Design review of a minibinder against a bacterial PIN domain-containing protein

The target is a bacterial PIN domain-containing protein, with this sequence: MIGLDTNVLVRFLTQDDPLQSAQANAFIERQLSPAEPGIIGHIVLCEVGWVLSRAYGYSREQVADALGALLTCRDFQVESPDLGILALQDYRHGTADFSDYLLGRAHQRLGARYTVTFDRKAAEVSQFALLA

The starting design is a 72-residue minibinder: SPHLQAAIDALDSFVLMAINNRNAVKKAQRAREAGDEELEEQHLANVRGLSRLFLRNYRRLIEAVREEERES

The two are predicted to dock like this:
């Protein structure tokens, strides 16, 4: 199996660089399948969300749709995809960054009762508590 | 049903490929408006490549529906 980095996924999703986007498209078509998917770690998933939002001006809905498709497309295997799906639900209904919600869900899976934060937006969900 | 969930997943991937394809079409259109024929053709080539991925996800949708029908 082969891992995918943030920039490969960003070229695929945005189609912004015609040469690198073509390379990403061809790689996914020719090398990836449900039998041998491309690996997407949590770090990469969060970086994709951040880059699409901050560098490409994607709305929260557009970011959520892109991340959701990475989580469900059978050519990709996301690390602990159930955590990603839960974090995506939190993201669609909240105002914090996707990475905050993934962090909260990942900590719960590790046994945390909650995650302390200074971020009031993240603390709107029960996975977090404000440190005050 | 696992087959209906697979169909939903295929539909979500289908929507993603359509959005990516629309982005590539828009970039080709901007290149044409700028008079850059080489850039326009590069983006149009990407539209064709994304269309193959689009069709692959459509076939996966159809197979998921067929599997549900076989098991119902």
């Amino acid at each position: 199996m082969i891992g995918l980095d943030t920039n490969v996924l960003v070229r695929f999703l945005t189609q912004d660089d015609p040469l690198q986007s073509a390379q990403a498209n061809a790689f996914i078509e020719r090398q990836l399948s449900p039998a041998e998917p491309g690996i997407i770690g949590h770090i990469v998933l969060c970086e994709v969300g951040w880059v699409l939002s901050r560098a490409y001006g994607y709305s929260r809905e557009q970011v959520a749709d892109a991340l959701g498709a990475l989580l469900t497309c059978r050519d990709f295997q996301v690390e602990s995809p159930d955590l990603g799906i839960l974090a995506l639900q939190d993201y669609r209904h909240g105002t914090a960054d996707f990475s905050d919600y993934l962090l909260g869900r990942a900590h719960q899976r590790l046994g945390a009762r909650y995650t302390v934060t200074f971020d009031r937006k993240a603390a709107e969900v029960s996975q977090f508590a404000l440190l005050a | 049903s696992p087959h209906l969930q697979a169909a939903i997943d295929a539909l979500d991937s289908f929507v993603l490929m359509a959005i990516n394809n629309r982005n590539a079409v828009k970039k080709a259109q901007r290149a044409r408006e700028a008079g850059d024929e080489e850039l326009e053709e590069q983006h149009l080539a990407n539209v064709r490549g994304l269309s193959r991925l689009f069709l692959r996800n459509y076939r996966r949708l159809i197979e998921a529906v067929r599997e549900e029908e076989r098991e119902s």

All structures and binding effects described here come from computation, and none has been measured.

The first candidate changes A to Y at position 24, in the binder's first helix, and predicted binding is weaker than for its parent, the starting design. A methyl group becomes a bulky aromatic ring, but neither design can be placed reliably on the target, so there are no contacts to explain the drop. The edit is not kept.

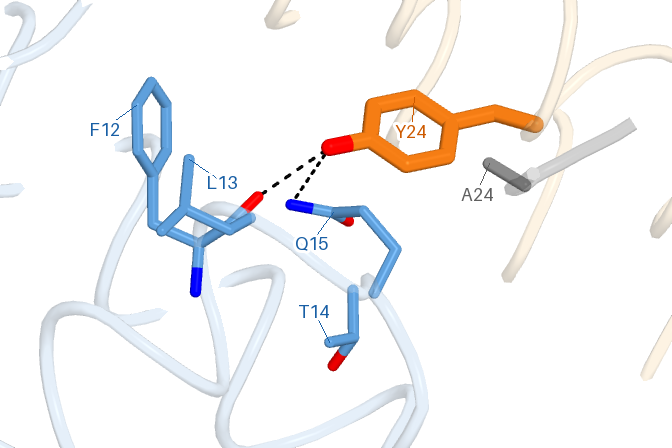
A to Y at binder position 24, with the old side chain in gray, the new one in orange and target residues F12, L13, T14 and Q15 in blue. Only one of the repeated predictions is pictured each time, with dashes for its possible hydrogen bonds; the text goes by what most predictions agree on, which may be fewer bonds.

An edit of R to Y at position 60, in the second helix, is expected to hurt. It trades a flexible, positively charged side chain for a neutral ring. The binding mode is uncertain before and after, which leaves the cause open, and the parent stands.

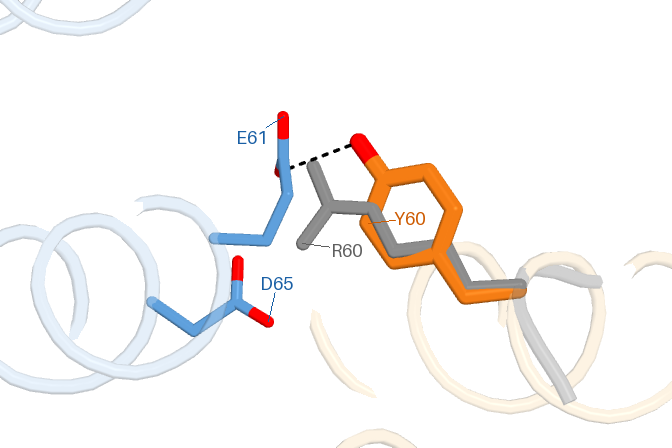
R to Y at binder position 60, with the binders superimposed and target E61 and D65 shown.

With N to L at position 46, also in the second helix, computed binding goes down. Leucine is close to asparagine in size but cannot form side-chain hydrogen bonds. Without a dependable complex there is no telling whether that matters, and the binder keeps N46.

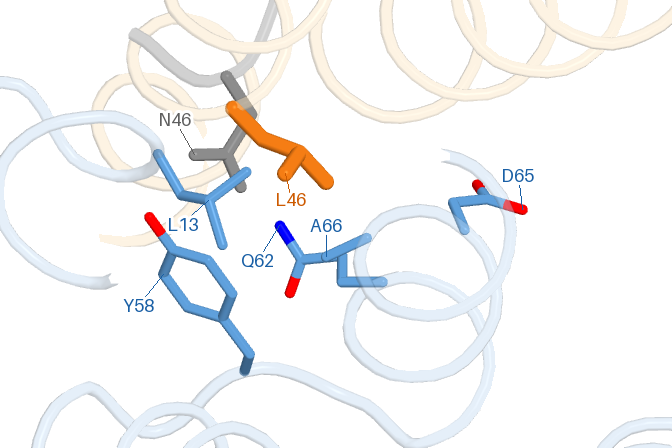
N to L at binder position 46, with the binders superimposed beside target L13, Y58, Q62, D65 and A66.

A candidate with L to M at position 39, in the second helix, is less likely to bind, by the model. Exchanging a branched hydrophobic side chain for a more flexible one leaves the binder's placement unresolved, and the edit is dropped.

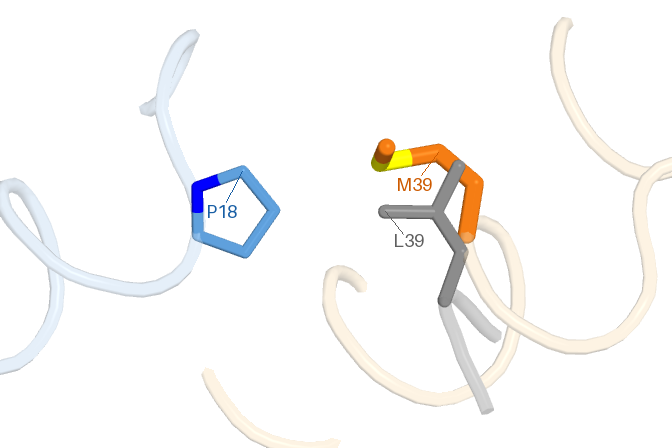
L to M at binder position 39, shown with target P18.

Changing R to V at position 52 is predicted to impair binding. Valine removes a charge from the second helix and is generally less suited to helices than arginine, but no trustworthy contacts tie either effect to the result. The arginine stays.

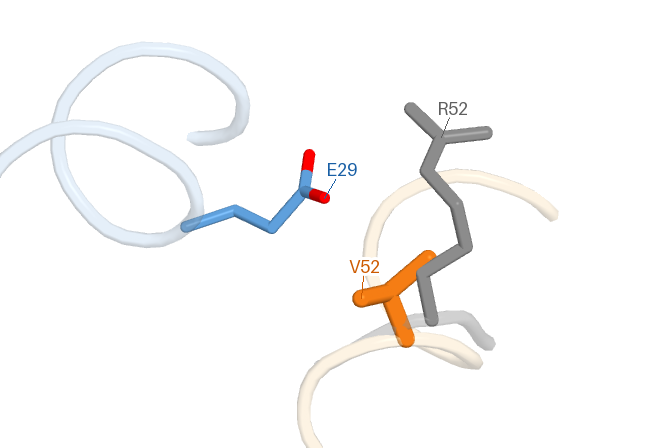
R to V at binder position 52, shown with target E29.

Next comes K to D at position 27, in the first helix, and computed binding falls. The side chain shortens and its charge reverses, while the binder still has no well-defined place on the target. The parent is unchanged.

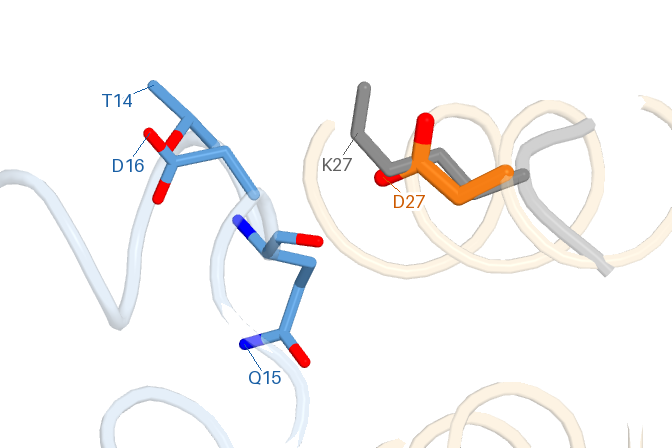
K to D at binder position 27, shown with target T14, Q15 and D16.

For A to Q at position 24, predicted binding is weaker. Glutamine and tyrosine are both larger than alanine, so the position may prefer a small residue, although these structures are too uncertain to show any crowding. The binder retains A24.

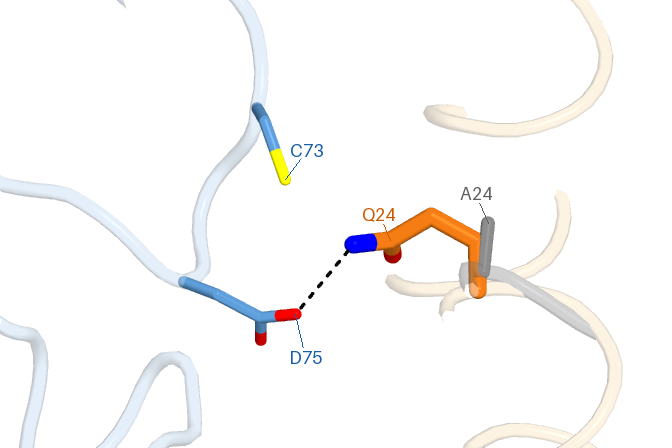
A to Q at binder position 24, with the binders superimposed and target C73 and D75 shown.

The edit of N to V at position 20, in the first helix, is predicted to improve binding greatly. Where the parent has no reliable placement, this candidate settles on the target with V20 against target F12 and Q15. A likely reason is that valine gives the aromatic ring of F12 a compact nonpolar partner, whereas asparagine would have to bury a polar amide there. The gain belongs to this edit alone, and the candidate becomes the parent.

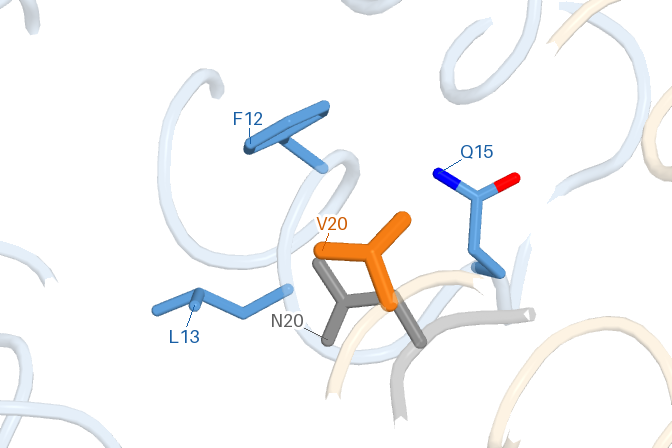
N to V at binder position 20, shown with target F12, L13 and Q15.

One candidate combines Q to L at position 42, R to F at position 56 and R to E at position 60, all in the second helix, and computed binding goes down sharply. In the parent, binder Q42 rests on target P18. Binder R56 hydrogen-bonds to the backbone of target I28, E29 and L32, binder R60 to the backbone of target L32, and both arginines form salt bridges with target D75. The candidate can no longer be positioned with confidence. Phenylalanine cannot donate those hydrogen bonds and glutamate would tend to repel D75, so losing the arginines is a plausible cause, though the edits are not separated. None is carried forward.

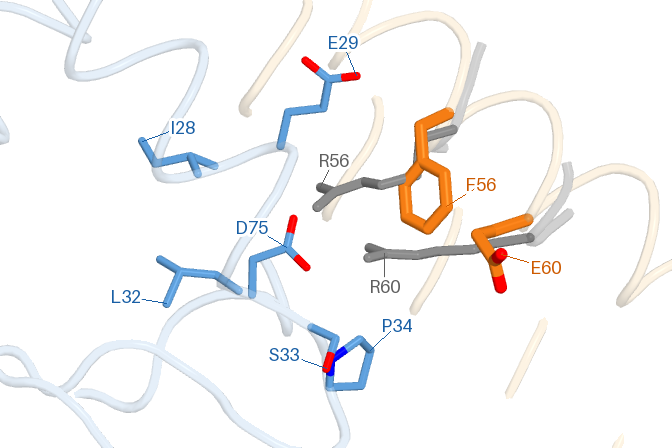
R to F at binder position 56 and R to E at position 60, overlaid on the parent complex with target I28, E29, L32, S33, P34 and D75.

With L to Y at position 16, in the first helix, the design is much less likely to bind, by the model. The parent's L16 nestles among target F12, A69, C73 and F76, a largely hydrophobic patch, and with tyrosine the binding mode becomes uncertain. The longer, rigid side chain and its polar hydroxyl probably fit that patch poorly. Leucine is kept.

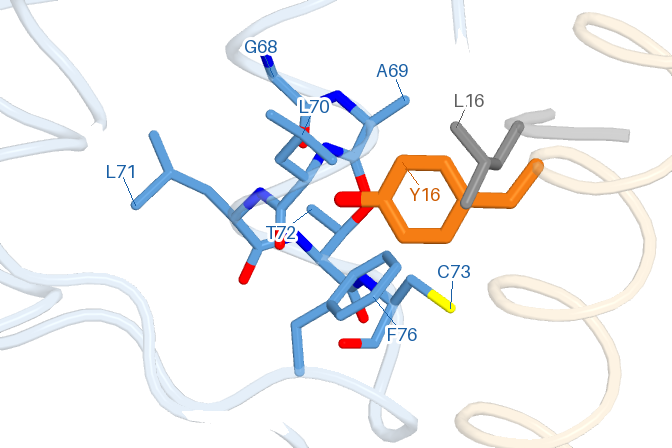
L to Y at binder position 16, overlaid on the parent complex with target residues including A69, L70, C73 and F76.

Together, L to W at position 16, K to S at position 27 and L to V at position 53 are expected to hurt. Binder W16 still meets target F12, A69 and C73 but loses the leucine's contact with F76. Binder S27 hydrogen-bonds to the backbone of target Q15, where the lysine lies against Q15 and D16. In the second helix, binder L53 spans target F12, I28 and E29, while the shorter valine reaches only E29. Binder R52 also loses its salt bridge to target E29, and binder R56 its hydrogen bonds to the backbone of target I28 and L32. A poorer hydrophobic fit may be loosening the polar contacts nearby, but no one edit can be blamed. The parent stands.

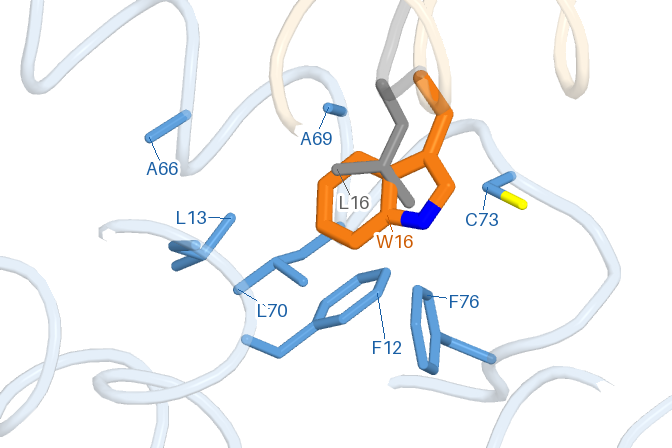
L to W at binder position 16, shown with target residues including F12, A69, C73 and F76.

After an edit of K to E at position 27, predicted binding is stronger. The parent's lysine touches Q15 and D16 in a target loop, and the glutamate touches only D16. These contacts do not explain the gain, since they bring like charges together. Nor is negative charge evidently enough, as aspartate here is predicted to hurt in the starting design. The candidate with E27 becomes the parent.

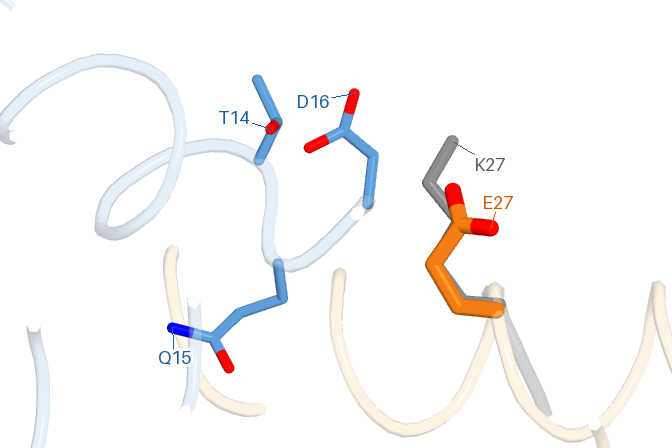
K to E at binder position 27, shown with target T14, Q15 and D16.

Combining A to S at position 24, E to H at position 27 and N to L at position 46 is predicted to impair binding severely. In the parent, binder A24, E27 and N46 lie against target Q15, D16 and A22, respectively. The candidate sits differently on the target. Its S24 has no consistent partner, its H27 hydrogen-bonds to target E61 and leans on E61 and Q62, and its L46 meets target L13 and Y58. The new leucine may favor a different hydrophobic surface, and it also lowers computed binding on its own in the starting design, but its share here is unknown. All three edits are discarded.

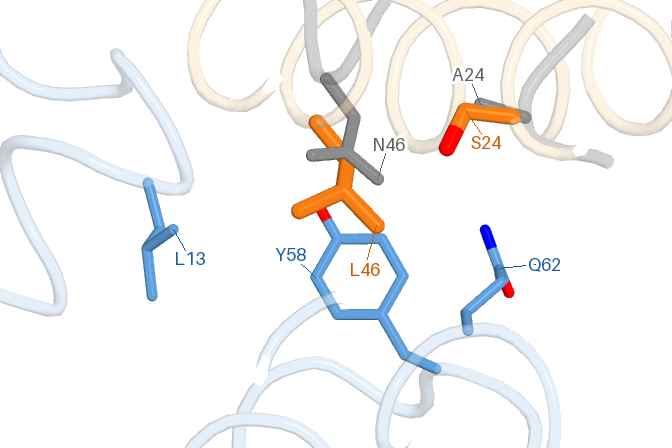
N to L at binder position 46 and A to S at position 24, with the binders superimposed beside target L13, Y58 and Q62.

Another candidate carries S to G at position 13, F to M at position 14 and L to T at position 50, and computed binding goes up. In the first helix, position 13 only grazes target C73 with either residue, and position 14 has no lasting target contact before or after. In the second, binder L50 lies against target Q15 and N25, which threonine merely brushes. The new contacts appear elsewhere: binder L16 reaches target L70, binder M17 meets target F12 and binder N23 meets target Q15, although binder R60 gives up its hydrogen bond to the backbone of target L32. Smaller side chains may let the first helix settle closer, but the credit goes to the edits as a set. All three pass into the new parent.

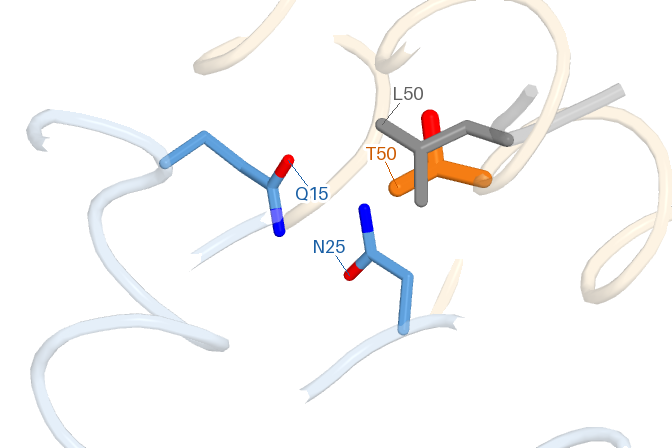
L to T at binder position 50, shown with target Q15 and N25.

Changing D to W at position 9, in the first helix, leaves predicted binding about the same. The aspartate lies against target R74 and forms a salt bridge with it, and tryptophan keeps the contact without the charge pairing. Its broad ring may make up for the lost bridge, or the bridge may contribute little. The parent keeps D9.

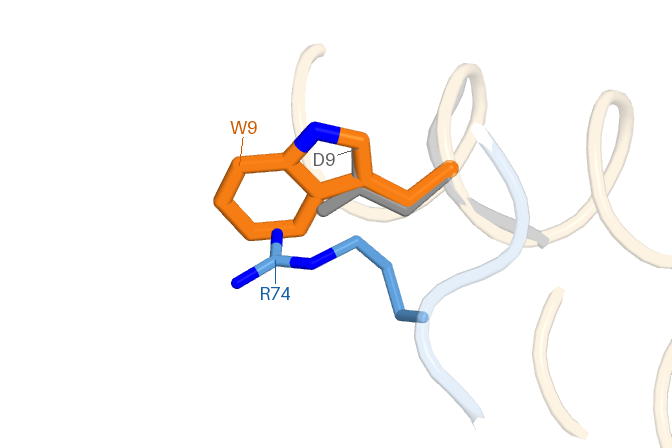
D to W at binder position 9, shown with target R74.

With D to R at position 12, G to I at position 13 and N to S at position 23, all in the first helix, predicted binding is far weaker. In the parent, binder D12 rests on target T72 and binder G13 lightly touches target C73. Binder N23 hydrogen-bonds to target Y58 and the backbone of target L13, while lying against T14 and Q15. The candidate has no dependable placement. Serine may be too short to replace the asparagine's bonds, isoleucine may crowd target C73, and arginine may be repelled by target R74. These possibilities cannot be told apart, and the edits are dropped.

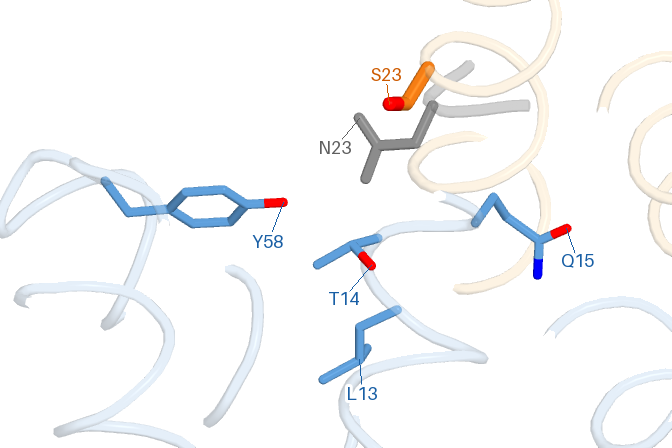
N to S at binder position 23, overlaid on the parent complex with target L13, T14, Q15 and Y58.

An edit of L to P at position 39 makes essentially no difference to computed binding. Leucine sits against target P18, whereas proline hardly reaches it, and binder Q42 gains a contact with target L19 that may compensate. Proline is probably tolerated because the position lies near the start of the second helix, where its lack of a backbone amide hydrogen costs little. The parent is retained.

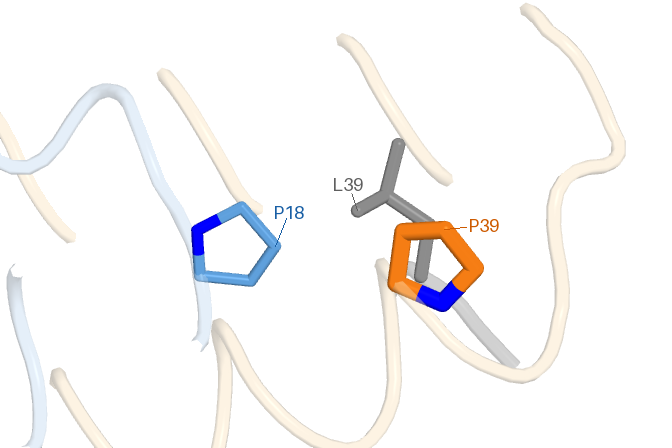
L to P at binder position 39, shown with target P18.

The best design overall carries S to G at position 13, F to M at position 14, N to V at position 20, K to E at position 27 and L to T at position 50. Its predicted binding is far stronger than that of the starting design, and its interface is modelled with confidence.

Its sequence is: SPHLQAAIDALDGMVLMAIVNRNAVKEAQRAREAGDEELEEQHLANVRGTSRLFLRNYRRLIEAVREEERES

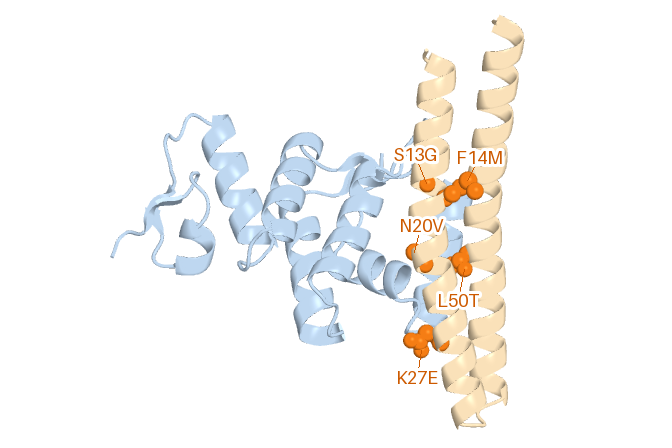
The whole final complex, with the target in pale blue, the binder in pale orange and the side chains that differ from the start as orange spheres.

The predictions favor a binder that surrounds target F12 with moderately sized nonpolar side chains. Valine at binder position 20 has the clearest support. Leucine at position 16 fits the patch of target F12, A69, L70, C73 and F76, and binder M17 and L53 complete the cluster.

Around that center, the favored design uses polar side chains that reach the target's backbone and charges. Binder N23 bonds to target L13 and Y58, and binder N46 to the backbone of target P18. Binder R52 pairs with target E29, and binder R56 and R60 with target D75, with R56 also bonding to the backbone nearby. Support for these residues comes from combined edits or uncertain structures, so their individual worth is less clear. The predictions also favor alanine at binder position 24, glutamate at 27 and, as a group, the smaller G13, M14 and T50. Position 9 tolerates tryptophan and position 39 proline, with no expected gain.

By the model, the things to avoid are asparagine in place of binder V20, large aromatic rings at position 16, leucine at position 46, and combinations of edits that remove the arginines facing target D75 or shorten binder N23 or L53.